Fitting a helical minibinder to a single-stranded DNA-binding protein

How can one small protein satisfy a surface that mixes oily side chains, exposed backbone and positive charge? That is the problem at this site on the single-stranded DNA-binding protein of Glaesserella parasuis, where strands lie beside a helix and loops. Our binder has 82 residues and meets the site with three helices.

Target: MSSLNEVRIIGYVGQDPELRSTPNGDLVCNFSVATSEEWTDKISGEKMKHTEWHRVVLFRGLAEVAKNFLRKGSQVFVSGKLKTNKWTDANGIERAIVQIQGDNLILLGGNQSREPVSIQPQNASDVPDSDIPF

Starting binder: DESEEFIAFLESQLENARSFKRQFEIRKERYADDDDEEQQEFYDEMIRIFSNAIEKYEALLEKLRSSDSESALDVFKRVLFQ

All structures and binding outcomes here are computational estimates, and none has been measured. Each mutant is compared with the template, the best design so far. Substitutions are always in the binder, and the target's residues are marked as such.

1. Q: Q23, in helix 1, hydrogen-bonds to target R8, and F81, in helix 3, rests on target G109. Is Q23E+F81Y affinity-enhancing, affinity-reducing or neutral? A: Predicted to be affinity-enhancing, so it becomes the template. E23 forms a salt bridge with target R8, while Y81 lies over target G109 and G110 and hydrogen-bonds to the backbone of target F69. Either new polar pairing could be responsible.

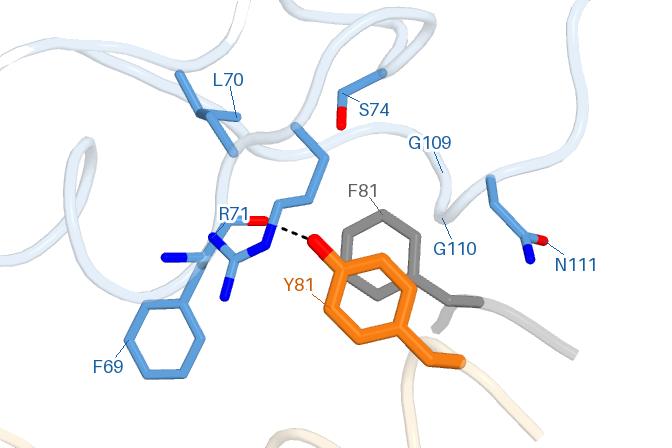
F81Y near target F69, G109 and G110, with the old side chain gray, the new one orange and target residues blue. Throughout, dashed lines are the polar contacts of just the one model drawn; the text follows the consensus of the predictions, so the two can differ.

2. Q: F6, in helix 1, touches target F69, and F76, in helix 3, touches target F69 and L107. If built, would F6W+F76M beat the template? A: Probably not; they are modelled as even. W6 also reaches target V65, while M76 keeps target F69 but loses L107. Gain and loss may cancel.

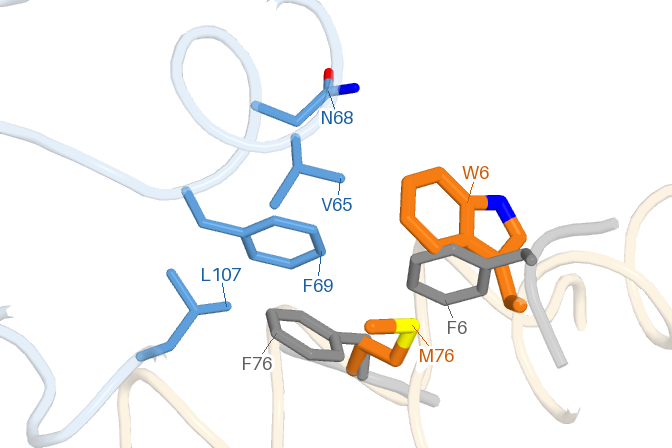
F6W+F76M with target V65, F69 and L107.

3. Q: N16 hydrogen-bonds to target N104, and A53, in helix 2, grazes target I106 and L108. N16L+A53I would impair recognition: true? A: Not true; predicted recognition stays steady. L16 lies against target N104 and I106, and I53 against target L108. Added nonpolar contact may offset the hydrogen bonds lost at positions 16 and 81.

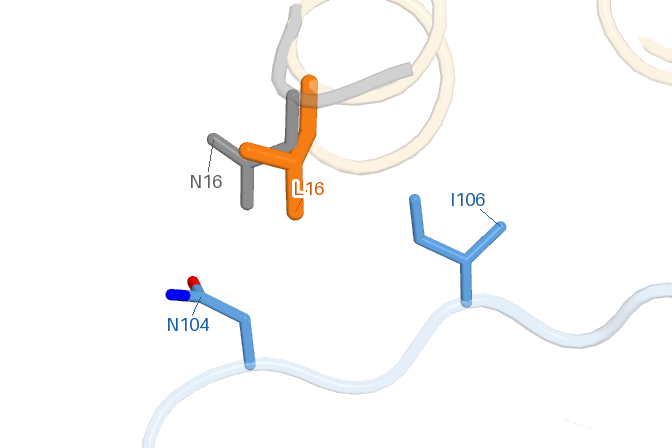
N16L beside target N104 and I106.

4. Q: N16 bonds to target N104, and Y81 to the backbone of target F69. What's the verdict on N16Q+Y81F? A: Neutral, with computed binding unchanged. Both hydrogen bonds go, but Q16 still touches target N104, and F81 touches target F69 and G110. Neither bond seems essential, which hints that E23 matters more in mutant 1.

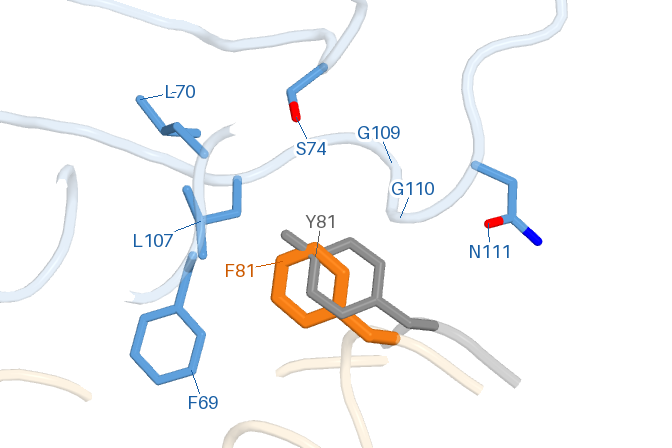
Y81F among target F69, G109 and G110.

5. Q: A53 only brushes target I106 and L108. Is binding stronger or weaker with A53Q? A: Far weaker, by prediction, and no reliable bound arrangement emerges. Since isoleucine is tolerated here in mutant 3, the likely trouble is a long, polar side chain among oily neighbours.

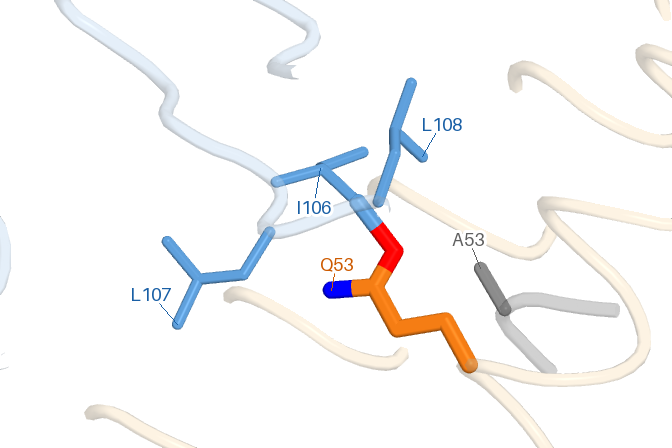
A53Q beside target I106, L107 and L108.

6. Q: A17, in helix 1, lightly touches target I106. How would you classify A17D? A: Strongly affinity-reducing in the model, which cannot place the binder with confidence. This spot is probably cramped and nonpolar, a costly place to bury a carboxylate away from water.

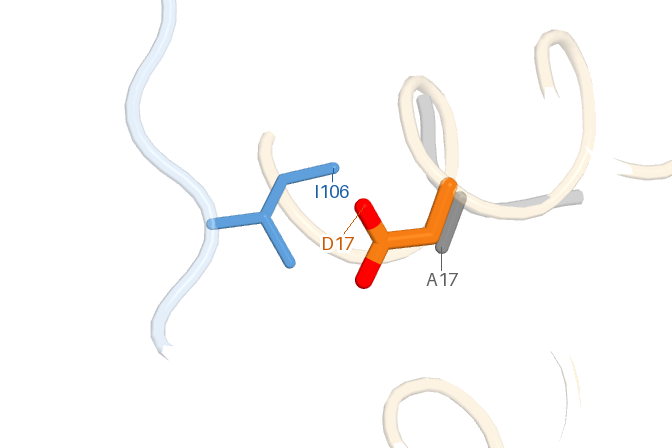
A17D overlaid on the template's pose, with target I106.

7. Q: Y57, in helix 2, touches target I106 and bonds to the backbone of target L107. F76 contacts target F69 and L107. Would Y57R+F76L outdo the template? A: Probably not; it is expected to fall short. R57 keeps the backbone bond, but L76 has no lasting contact, the binder shifts, and L73 leaves target F69. Helix 3 may be losing its seat, though either substitution could cause that.

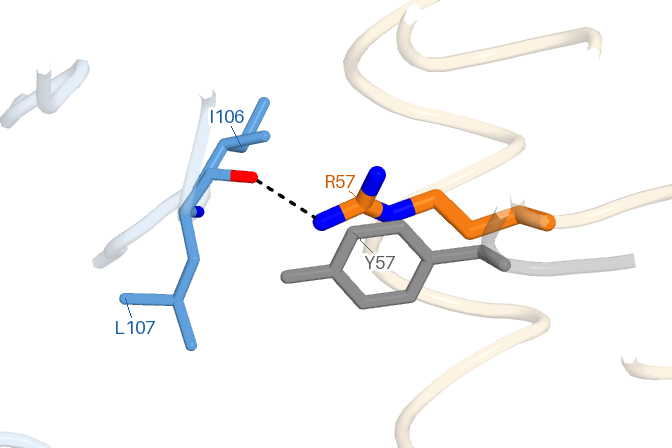
Y57R beside target I106 and L107.

8. Q: F20, in helix 1, lies against target R8 and F77. True or false: F20I would impair recognition? A: False; predicted recognition improves, giving a new template. I20 keeps target F77 and releases R8. Elsewhere, F50 gains target L108, K77 gains target F69, and Q13 bonds to the backbone of target L107. The smaller side chain may let the helices settle more snugly onto the strands.

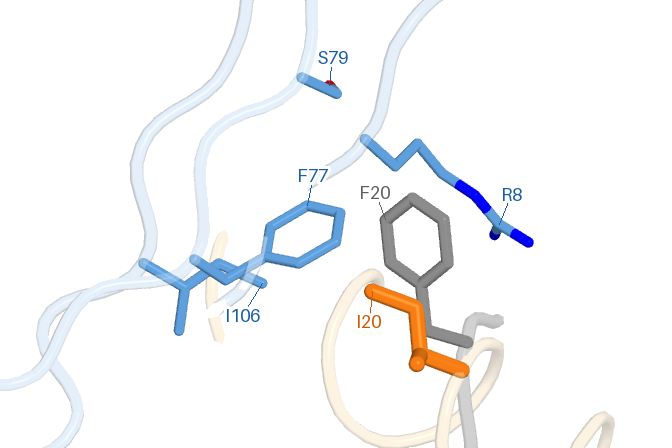
F20I with target R8, F77 and I106.

9. Q: I26, in helix 1, makes no lasting contact with the target. Your verdict on I26Q? A: Neutral; predicted binding holds, presumably because Q26 is also off the interface. The new Q13 and K77 contacts disappear at no apparent cost, so they are unlikely to explain mutant 8 by themselves.

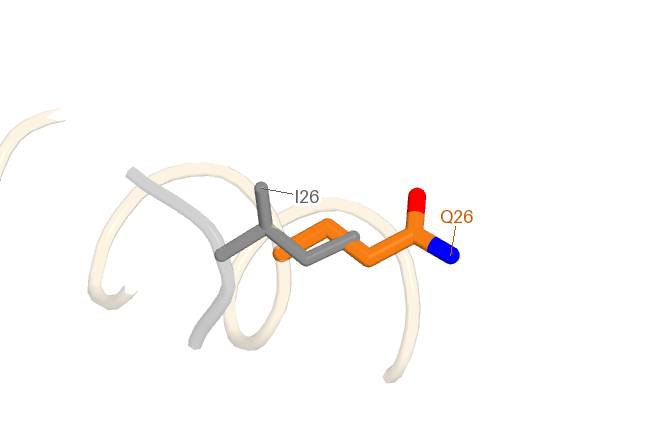
I26Q, with no target residue near enough to draw.

10. Q: Y57 bonds to the backbone of target L107, and L73, in helix 3, leans on target F69. Stronger or weaker for Y57E+L73N? A: Neither; they compute as about equal. E57 merely grazes target L107, and N73 still meets target F69. New contacts from A17 and F50 to target I106 may compensate for the lost bond.

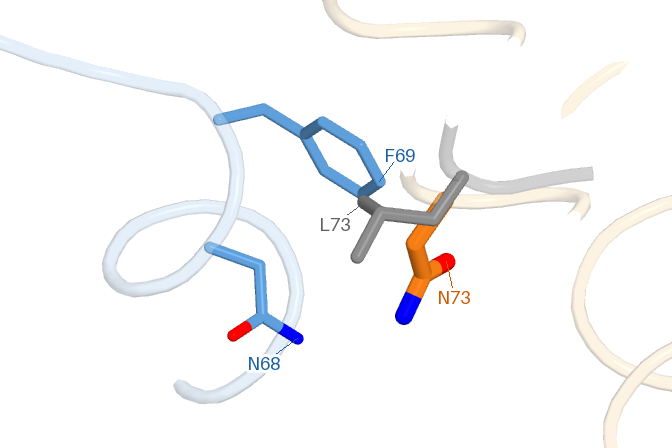
L73N beside target N68 and F69.

11. Q: A17 skims target I106, and E23 pairs with target R8. Is A17M+E23Y enhancing, reducing or neutral? A: Sharply affinity-reducing, as modelled. M17 presses on target I106, Y23 hardly reaches target R8, and Q13 loses its backbone bond. Crowding at 17, the missing salt bridge, or both could be to blame.

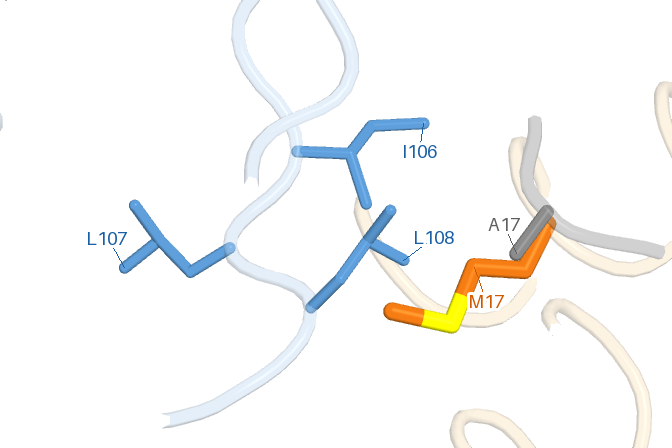
A17M beside target I106, L107 and L108.

12. Q: Q13 bonds to the backbone of target L107, and I49, in helix 2, covers target L108. Would Q13Y+I49H bind better than the template? A: Probably not; it is predicted to fall far short, with no dependable docking. Tyrosine may be too bulky beside the strand, or histidine too polar for the leucine, but we cannot separate them.

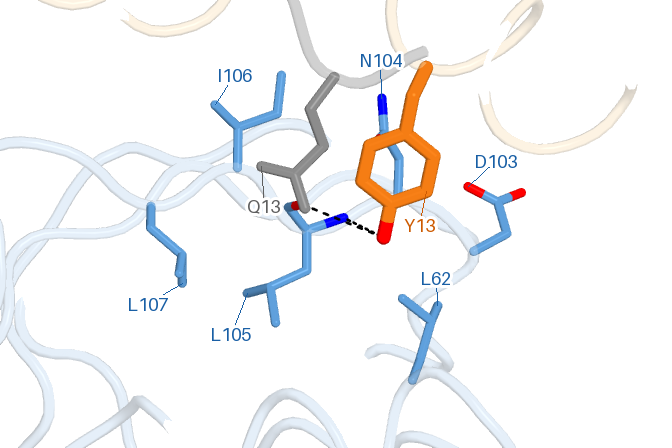
Q13Y with target L62 and the stretch from D103 to L107.

13. Q: In helix 3, K77 touches target F69, and L80 touches target L107 and G109. K77D+L80M would impair recognition: true? A: Not true; computed recognition improves, and this becomes the template. D77 just reaches target R71, while M80 lies loosely along target L107 to G110. Replacing a positive charge with a negative one near arginine plausibly helps, but such light contacts do not settle the cause.

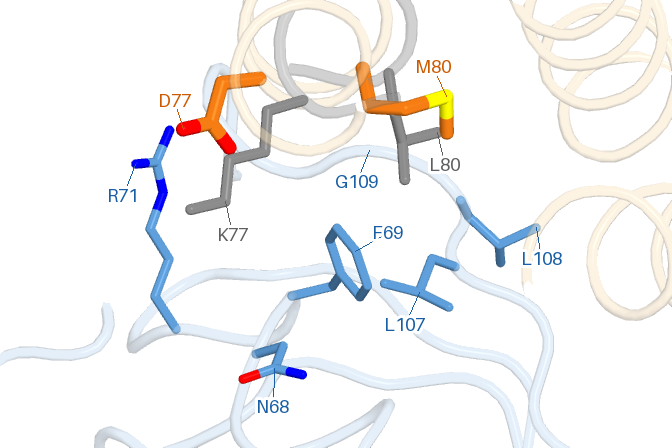
K77D+L80M with target F69, R71, L107 and G109.

14. Q: F6 rests on target F69, and E23 pairs with target R8. What's the verdict on F6R+E23S? A: Unfavourable, with weaker predicted binding. R6 and S23 scarcely touch those partners, and F9 loses target L62. An aromatic contact and a salt bridge go together, so either loss could account for it.

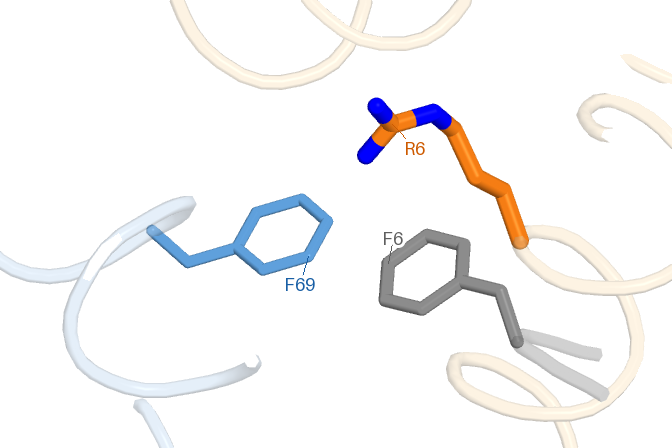
F6R beside target F69.

15. Q: E25, in helix 1, has no lasting target contact, and M46, in helix 2, touches target I10. Is E25Q+M46F stronger or weaker? A: Neither; about equal in the model. Q25 stays clear, F46 keeps target I10, and F24 joins it there. Extra contact at this edge seems to buy little.

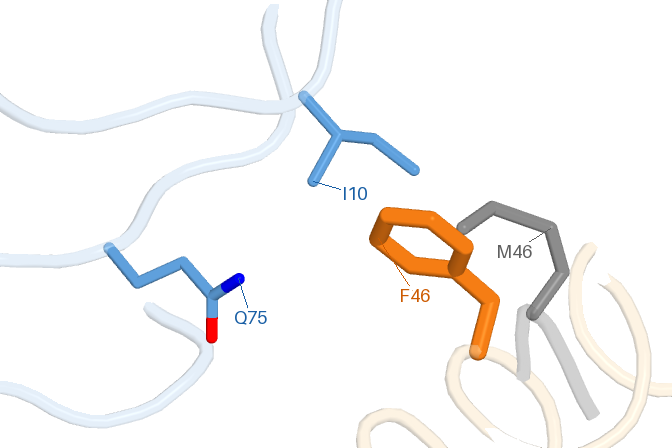
M46F with target I10 and Q75.

16. Q: N16 bonds to target N104, while Y57 touches target L107 and bonds to its backbone. Which class does N16M+Y57Q belong in? A: Predicted affinity-enhancing, so the template changes. M16 spans target N104 and I106, Q57 keeps the backbone bond, Q13 regains its own, and A17 meets target I106. Better cover of that isoleucine may help, but L16 makes similar contacts in neutral mutant 3, so methionine cannot simply take the credit.

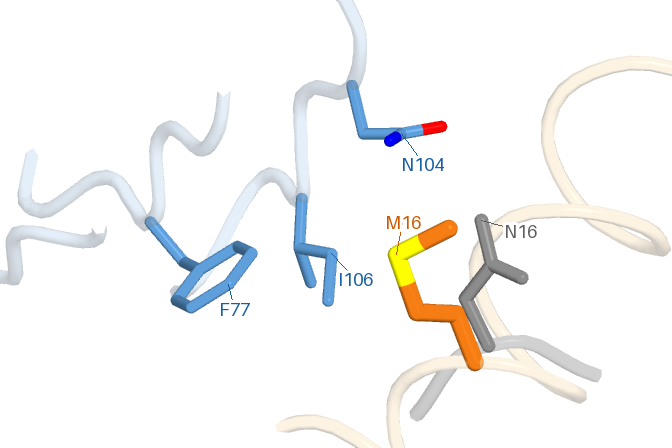
N16M with target F77, N104 and I106.

17. Q: L73 sits against target F69. If built, would L73M beat the template? A: Probably not; we expect a tie. M73 touches target N68 as well as F69. With asparagine also tolerated in mutant 10, this position looks permissive.

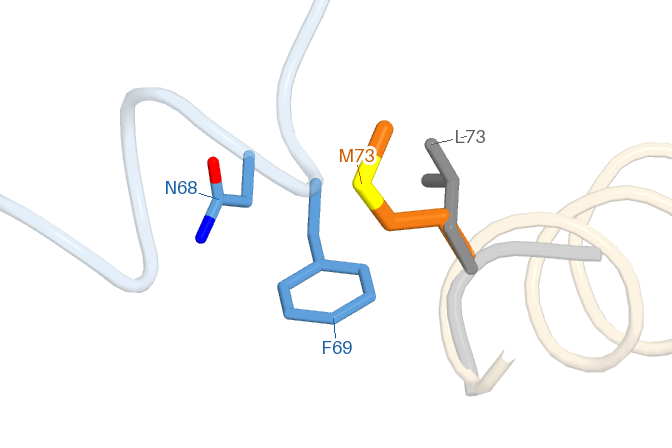
L73M beside target N68 and F69.

18. Q: F6 and F76 both contact target F69, and F76 also meets target L107. Is it true that F6P+F76L would impair recognition? A: True, according to the prediction. P6 loses steady contact, while L76 keeps both partners. Proline lacks the ring's reach and may distort helix 1, though leucine could contribute too.

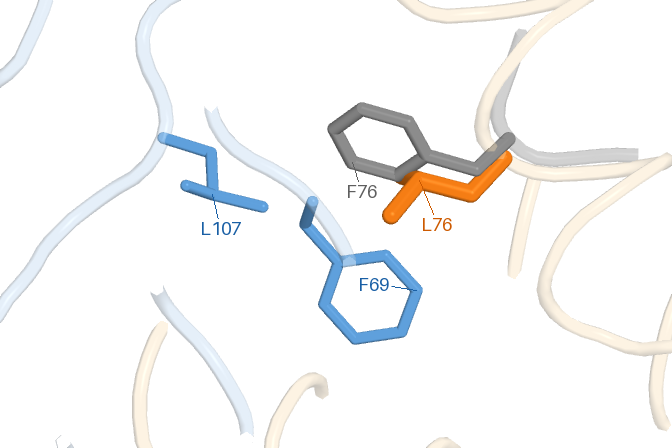
F76L with target F69 and L107.

19. Q: F50, in helix 2, lies on target I10, F77 and L108, and F76 on target F69 and L107. The verdict on F50W+F76L? A: Unfavourable; modelled binding weakens. W50 adds target I106 and L76 keeps its partners, but A17 loses target I106 and Q13's bond moves to target L105. The larger ring may nudge helix 1 aside. However, every mutant carrying F76L falls behind, and it is never tested alone.

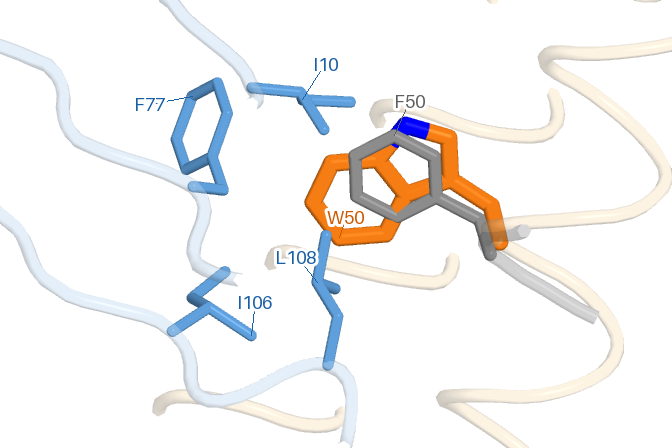
F50W with target I10, F77, I106 and L108.

The best design is mutant 16, carrying N16M+F20I+Q23E+Y57Q+K77D+L80M+F81Y. It is predicted to bind far better than the start, with a confidently modelled interface.

Final binder: DESEEFIAFLESQLEMARSIKREFEIRKERYADDDDEEQQEFYDEMIRIFSNAIEKQEALLEKLRSSDSESALDVFDRVMYQ

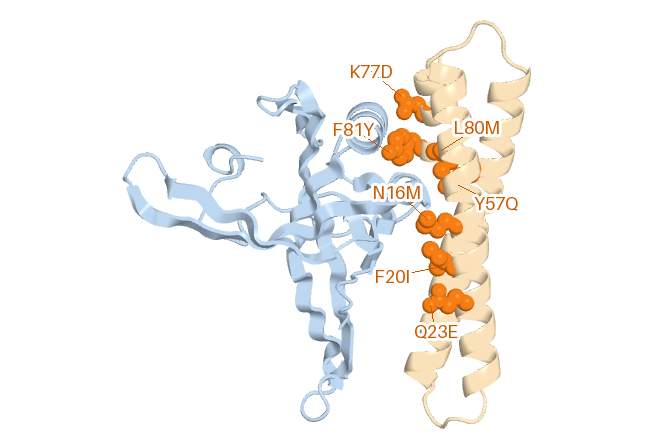
The final complex, with the target pale blue, the binder pale orange and substituted side chains as orange spheres.

So what does this target want? The predictions favour a closely fitted nonpolar layer over its strands: M16 and A17 on target I106, I20 on target F77, I49 and A53 on target L108, and F50 across target I10, F77 and L108. They favour large nonpolar side chains at 6 and 76 against target F69, with F9 on target L62, V65 and L107.

Around that core, the favoured design places acidic E23 and D77 in salt bridges with target R8 and R71. Q13 and Q57 hydrogen-bond to the backbone of target L107, M80 bonds backbone to backbone with target G110, and Y81 bonds to target S74 and the backbone of target F69.

The clearest things to avoid are aspartate at 17 and glutamine at 53. Paired substitutions also caution against bulk at 13, 17 or 50, histidine at 49, leucine at 76, and giving up the ring at 6 or the acid at 23. More contact alone does not reliably improve predicted binding; the side chain has to suit the space and chemistry it meets.